A tryptophan in the N-terminal loop of AmpR, an HTH-type transcriptional activator from Gammaproteobacteria, marks one end of the binding site. From there, the site runs along a helix bearing both hydrophobic and charged side chains to a further set of loops.

Target sequence, which may cover only one domain: MRDWLPLNALRAFESSARHLNFTRAARELNVTQAAVSQQVRMLEERLNIQLFKRLPRGWISPTKGWPYCRC

Starting design, a 78-residue minibinder: SEEEYLEELISLYKALKQLLKKIKEYLKKLPKEAKKAKSEEARLIRRQYKRTKKLFERFQKVKARVGEMIEAVKEAIQ

Predicted structure:
């Protein structure tokens, strides 16, 4: 059997990294957040790399003057 | 805090770098395997290559955007 890269796991991580959020990635992919997290862990095992355990959250300015959150 | 967010972005950027290296090495192997395979299996390998290459390109864009975010957060901290 060919040793395929797991395309679904790659898509799960790409979405998570693009949204910076497992929950938003899960919504986009129409799966649970737990399923996204599981796919990312499987990808780490298959590739023997450390992917981000928790993706960055949205950033909110301490002065309340910042209009942007990267959630 | 802004400092913690910056550290998380840098960690993500490094993870994307590592992932891209692994995918690139995988993509280098597939044409060689397609040459050794029967015609049906070679077709499947070429399909896998196309799909993986598209994801590779998407990851490159995500990494570039994360790099821009890193610079923006650094400026905001200044």
């Amino acid at each position: 059997m060919r040793d395929w890269l797991p395309l679904n796991a790659l898509r799960a991580f790409e979405s998570s990294a693009r949204h910076l959020n497992f929950t938003r990635a899960a919504r986009e992919l129409n799966v649970t957040q737990a399923a996204v997290s599981q796919q990312v862990r499987m990808l780490e095992e298959r590739l023997n790399i450390q992917l981000f355990k928790r993706l960055p959250r949205g950033w909110i300015s301490p002065t309340k003057g910042w209009p942007y959150c990267r959630c | 805090s802004e400092e913690e967010y910056l550290e998380e972005l840098i960690s993500l950027y490094k993870a994307l770098k590592q992932l891209l290296k692994k995918i690139k090495e995988y993509l280098k192997k597939l044409p060689k395997e397609a040459k050794k395979a029967k015609s049906e299996e070679a077709r499947l390998i070429r399909r896998q290559y196309k799909r993986t290459k598209k994801l590779f390109e998407r990851f490159q864009k995500v990494k570039a955007r994360v790099g821009e975010m890193i610079e923006a957060v650094k400026e905001a901290i200044q």

All structures and effects on binding come from a structure prediction model, so they are plausible estimates rather than measurements.

The binder meets the target with two helices. Each design is made from, and compared with, the best sequence so far, called the parent sequence.

## Design 1: S11→T and V62→D

With S11→T in helix 1 and V62→D in helix 2, the design ranks far worse. Binder S11 has no consistent partner in the parent sequence, while V62 rests against target E14, A17 and R18. The model cannot place the variant reliably. An aspartate may repel target E14, and a β-branched threonine may fit its helix poorly, but this pair cannot separate the effects.

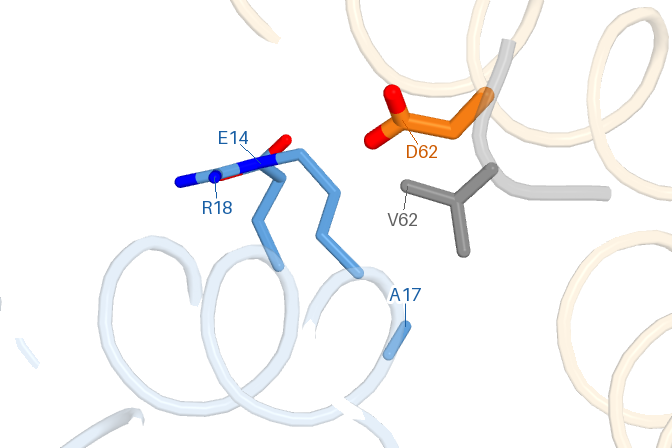
V62→D is shown with target E14, A17 and R18, with the old side chain in gray, the new one in orange and target residues in blue. Throughout, dashed lines are the polar contacts of just the one model drawn; the discussion ignores those that don't recur across predictions.

## Design 2: S11→K and Q48→R

Combining S11→K with Q48→R in helix 2 makes binding far less likely, by the model. Binder Q48 lies against target W4 and L7 and hydrogen-bonds to the backbone of target L5. The variant has no dependable binding arrangement. Arginine may be too long to reproduce the glutamine's fit, although the new lysine could equally be responsible.

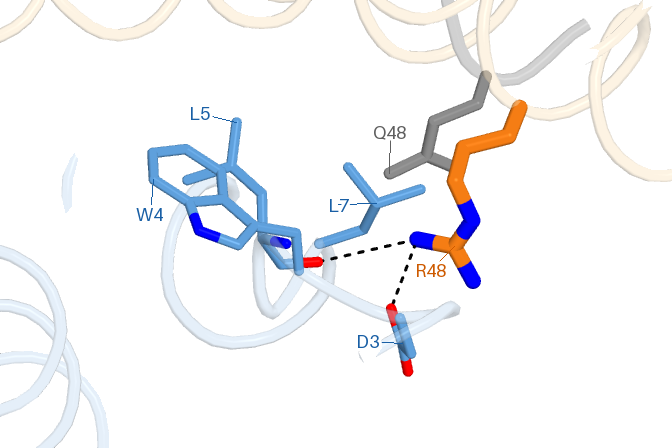
Q48→R is shown with target D3, W4, L5 and L7.

## Design 3: Y26→I and I45→F

The design carrying Y26→I in helix 1 and I45→F in helix 2 is expected to be a much weaker binder. Binder I26 still touches target W4 and L5 but, lacking a hydroxyl, loses the tyrosine's hydrogen bond to the L5 backbone. Binder F45 keeps the contact with target W4 and gives up that with R2. Target W4 also gains binder L30 as a neighbor and loses Q48, suggesting that the pair disturbs the fit around the N-terminal loop.

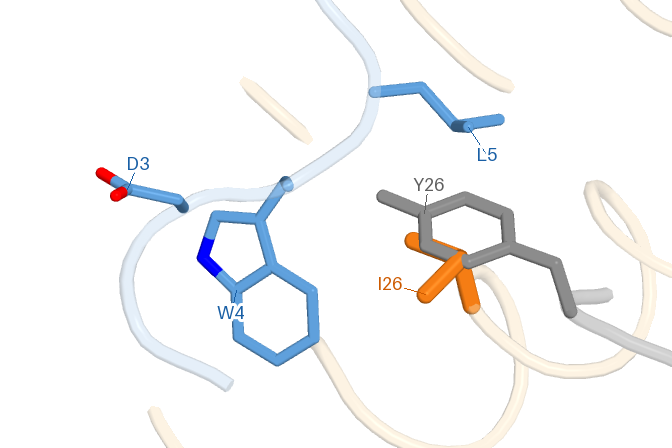
Y26→I appears beside target D3, W4 and L5.

## Design 4: L19→E and A76→S

Together, L19→E in helix 1 and A76→S near the end of helix 2 rank far worse. Binder L19 sits among target L10, F13 and I49, whereas A76 makes no persistent contact. The variant's placement is uncertain. Burying a carboxylate in this hydrophobic patch is the likelier cause, though neither substitution is tested alone.

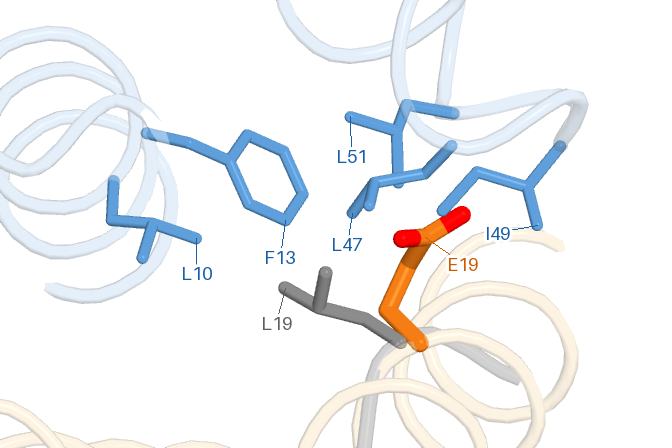
L19→E, overlaid on the earlier design's pose, is shown with target L10, F13, L47, I49 and L51.

## Design 5: E33→A

By the model, E33→A in helix 1 leaves the design far less likely to bind. Binder E33 forms a salt bridge with target R2, and alanine makes no lasting contact in its place. Binder Y26 also loses its hydrogen bond to the backbone of target L5, while binder I23 comes to touch that leucine. The glutamate may therefore help hold the target's N-terminal segment in position.

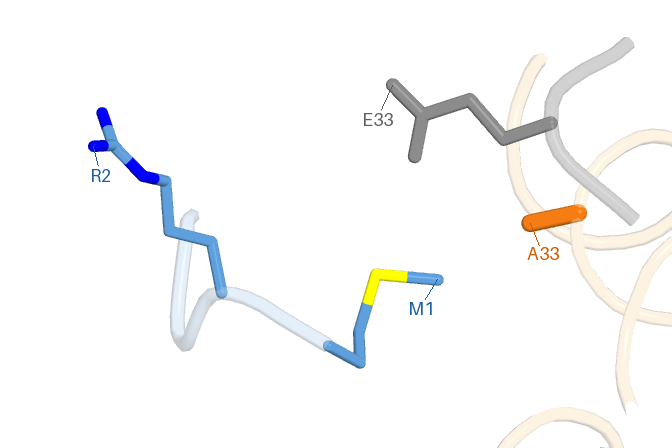
E33→A is drawn with target M1 and R2.

## Design 6: E8→H

The substitution E8→H, early in helix 1, ranks better. Binder E8 makes a salt bridge with target R54 and touches P56, whereas histidine lies against target K53, L55 and W66. A largely neutral ring plausibly suits these aliphatic and aromatic surfaces well enough to outweigh the lost charge pair. E8→H is carried forward in the new parent sequence.

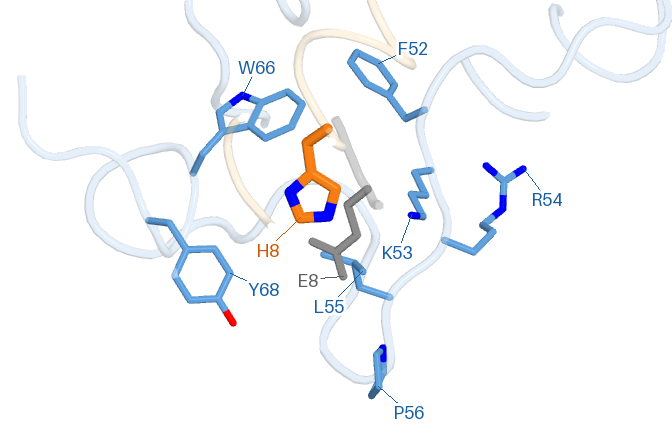
E8→H is shown with target residues including K53, R54, L55, P56 and W66.

## Design 7: V62→D

On its own, V62→D leaves the ranking essentially unchanged, and it is not retained. The aspartate loses the valine's contacts with target A17 and R18 and stays against the like-charged E14. Elsewhere, binder Q48 recovers its hydrogen bond to the target L5 backbone. This tolerance suggests that the result of design 1 reflects S11→T or the combination, although the parent sequence has since changed.

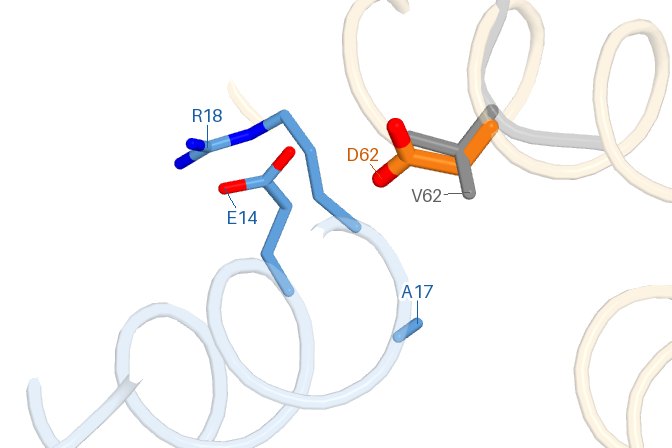
V62→D appears beside target E14, A17 and R18.

## Design 8: K22→W

A weaker binder is expected from K22→W in helix 1. Binder K22 runs alongside target L47 and I49 and donates a hydrogen bond to the L47 backbone. Tryptophan touches target L5 and L47 but loses both that bond and I49, while binder L55 gains contact with target E14. A flexible chain with a polar tip seems to suit this spot better than a rigid ring.

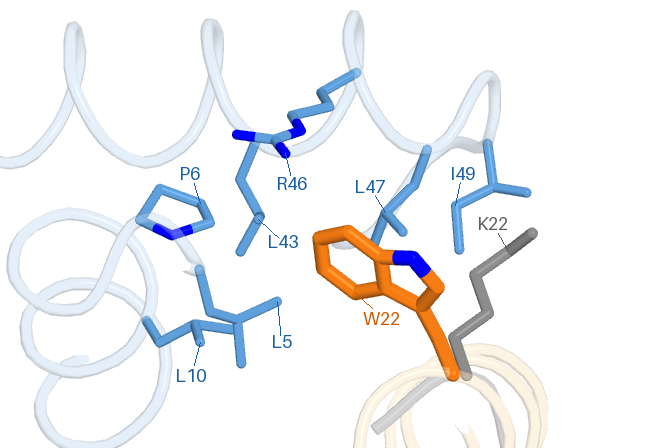
K22→W is drawn with target residues including L5, L47 and I49.

## Design 9: E4→G

With E4→G at the start of helix 1, the design is about as likely to bind as the parent sequence, by the model. Neither residue contacts the target consistently, which fits the neutral result. The hydrogen bond from binder Q48 to target L5 reappears here too, so it seems to come and go with little consequence. E4 is kept.

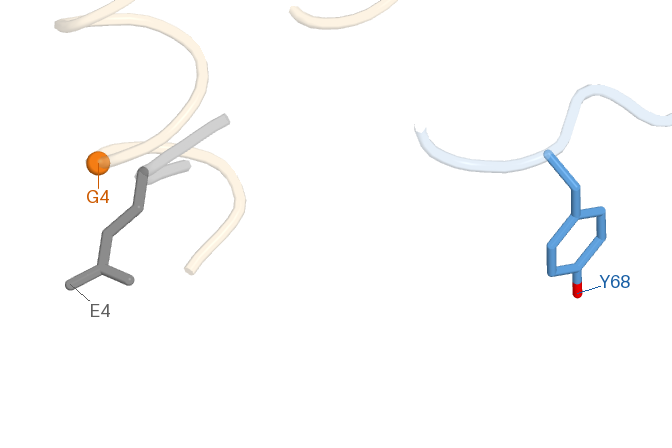
E4→G is shown with target Y68.

## Design 10: E41→D and R51→Y

The helix 2 substitutions E41→D and R51→Y give a design that ranks far worse. In the parent sequence, binder E41 forms a salt bridge with target R2, and binder R51 touches target L7 near the like-charged R11. The model finds no convincing complex for the variant. The shorter acid may fall short of target R2, or the tyrosine may fit poorly, but the cause is unresolved.

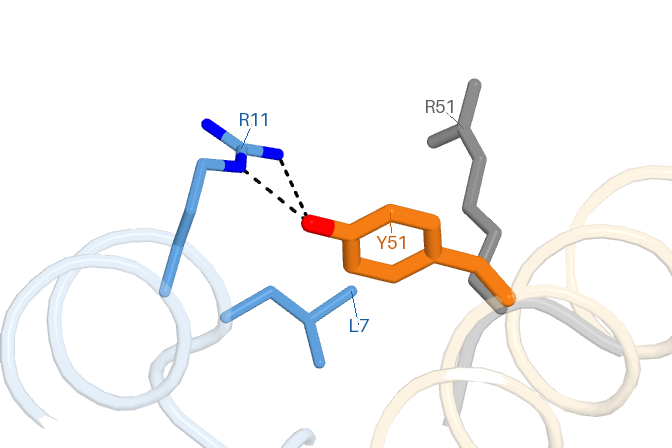
R51→Y appears beside target L7 and R11.

## Design 11: Y26→N

The single substitution Y26→N is expected to weaken binding. Asparagine stays in touch with target L5 but loses W4 and the hydrogen bond to the L5 backbone. Binder K22 also loses its hydrogen bond to target L47, and binder I45 and V62 part from target R2 and R18, respectively. In line with design 3, tyrosine appears to combine a broad surface with a far-reaching hydroxyl, which neither asparagine nor isoleucine can match.

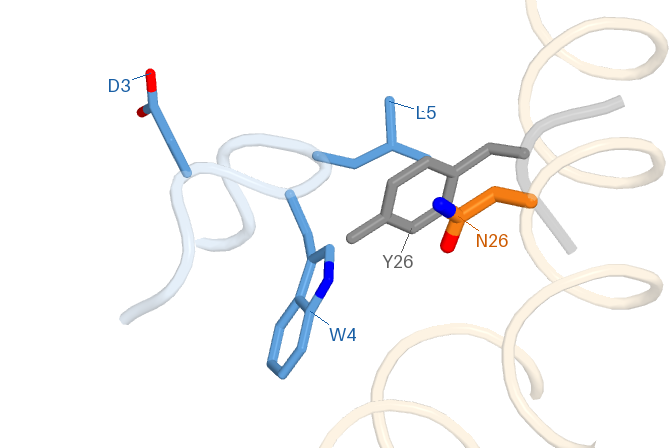
Y26→N is drawn with target D3, W4 and L5.

## Design 12: L55→F

Introducing L55→F in helix 2 makes the design rank worse. The leucine contacts target L10 and R11, and phenylalanine extends this to L7 and E14. However, binder L19 separates from target L10, and binder R58 loses its salt bridge with target E14 while also leaving the like-charged R18. The hydrogen bond from binder Q48 returns. The larger ring probably gains its contacts by crowding its neighbors.

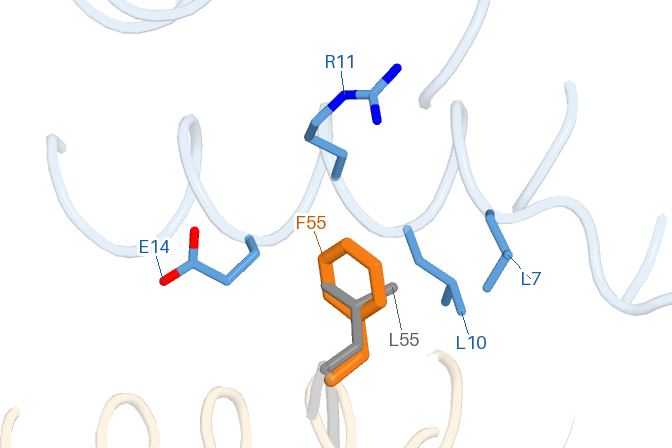
Binder L55→F is shown with target L7, L10, R11 and E14.

## Design 13: L16→Y and Q18→L

With L16→Y and Q18→L in helix 1, the model rates binding as far less likely. Binder L16 rests on target F13 and binder Q18 on target I49, but the variant cannot be positioned with confidence. A bulky, polar-tipped tyrosine may not fit against F13, though a contribution from the new leucine cannot be excluded.

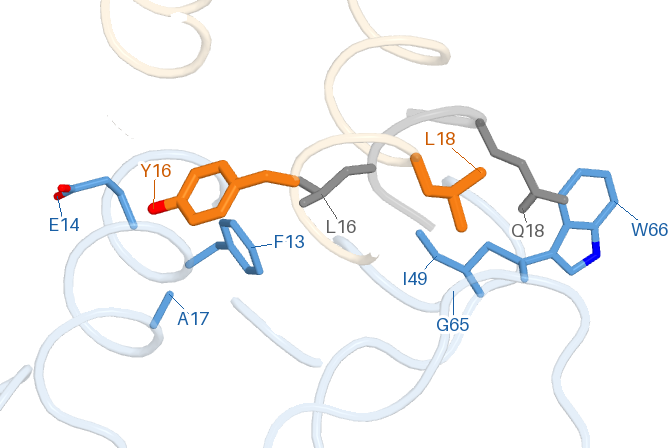
L16→Y and Q18→L appear with target residues including F13, E14, A17 and I49.

## Design 14: E7→F and L9→F

The pair E7→F and L9→F, early in helix 1, ranks worse. Binder F7 lies against target K53 but cannot form the glutamate's salt bridge with it. Binder L9 only grazes target L20, whereas F9 meets target W66. The added aromatic contact may be too little to offset the lost charge pair.

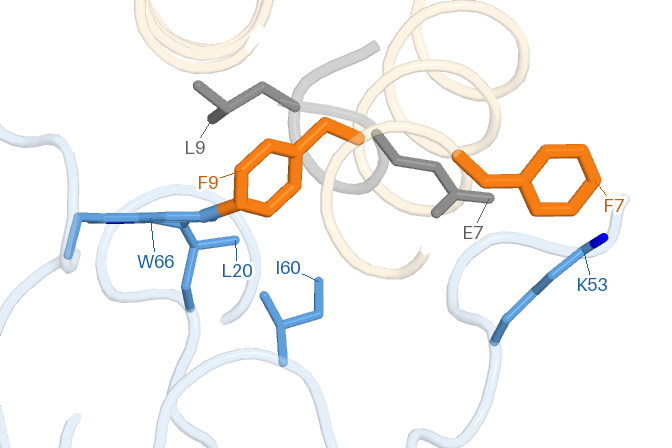
E7→F and L9→F are drawn with target L20, K53, I60 and W66.

## Design 15: H8→R and R51→E

The design with H8→R and R51→E is expected to be a stronger binder. Binder E51 keeps the contact with target L7 and replaces a like-charge approach to R11 with a salt bridge. Binder R8 retains target L55 but loses the histidine's contacts with K53 and W66. Elsewhere, binder Q48 regains its hydrogen bond to the target backbone, K22 loses its own, and L19 moves off target L10. The charge reversal is the most evident explanation, but neither substitution is isolated. Both enter the parent sequence.

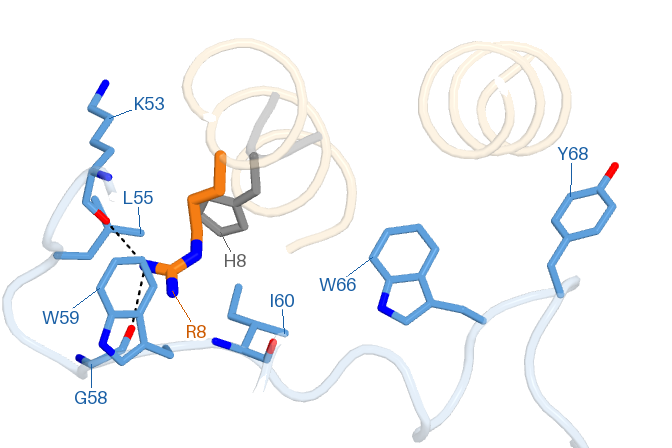
H8→R is shown with target residues including K53, L55, W59 and W66.

## Design 16: Q18→I and E51→D

By the model, Q18→I with E51→D is less likely to bind. Binder I18 touches target I49 as the glutamine does, and binder L19 regains target L10. Binder D51 remains against target L7 but loses the salt bridge with R11. Aspartate, one methylene shorter than glutamate, may lack the necessary reach, although the isoleucine could also contribute.

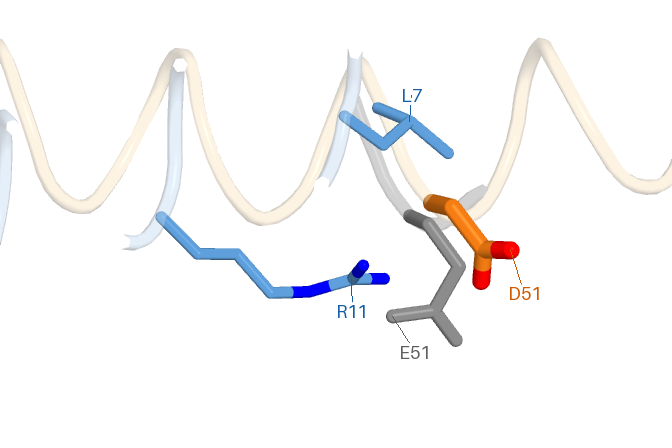
E51→D appears beside target L7 and R11.

## Final design and target preferences

Design 15 is the best overall and ranks far better than the starting design, from which it differs by E8→R and R51→E.

Final sequence: SEEEYLERLISLYKALKQLLKKIKEYLKKLPKEAKKAKSEEARLIRRQYKETKKLFERFQKVKARVGEMIEAVKEAIQ

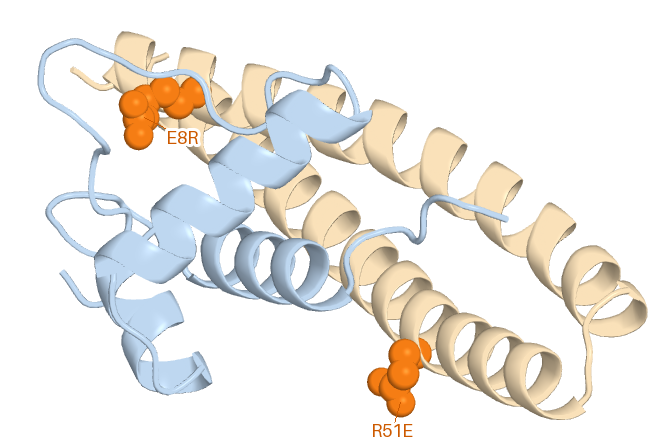
The whole final complex is shown with the target in pale blue, the binder in pale orange and the side chains changed by E8→R and R51→E as orange spheres.

The predictions favor a hydrophobic center in which binder L12, L16, L19, L55 and F59 cover the patch around target L10 and F13. Extra bulk or charge here seems best avoided: phenylalanine at binder position 55 ranks worse, and the pairs containing Y16 or E19 rank far worse.

At the target's N-terminal loop, the model favors tyrosine at binder position 26, which meets target W4 and hydrogen-bonds to the L5 backbone, with binder I45 and Q48 alongside. It strongly prefers glutamate to alanine at binder position 33, although in the final complex this residue touches target M1 instead of pairing with R2. Beside target L47 and I49, lysine is preferred to tryptophan at binder position 22.

Around this center, the predictions favor complementary charges on side chains long enough to reach: binder E7 with target K53, binder E51 with target R11, and binder R58 with target E14. Designs that break these pairs rank worse, though always with other changes in sequence or contacts. At binder position 8, contact with target L55 appears preferable to the original salt bridge, whether through histidine or through arginine, which is tested only together with E51. Binder positions 4 and 62 appear more permissive, accepting glycine and aspartate, respectively, as single substitutions with little predicted change.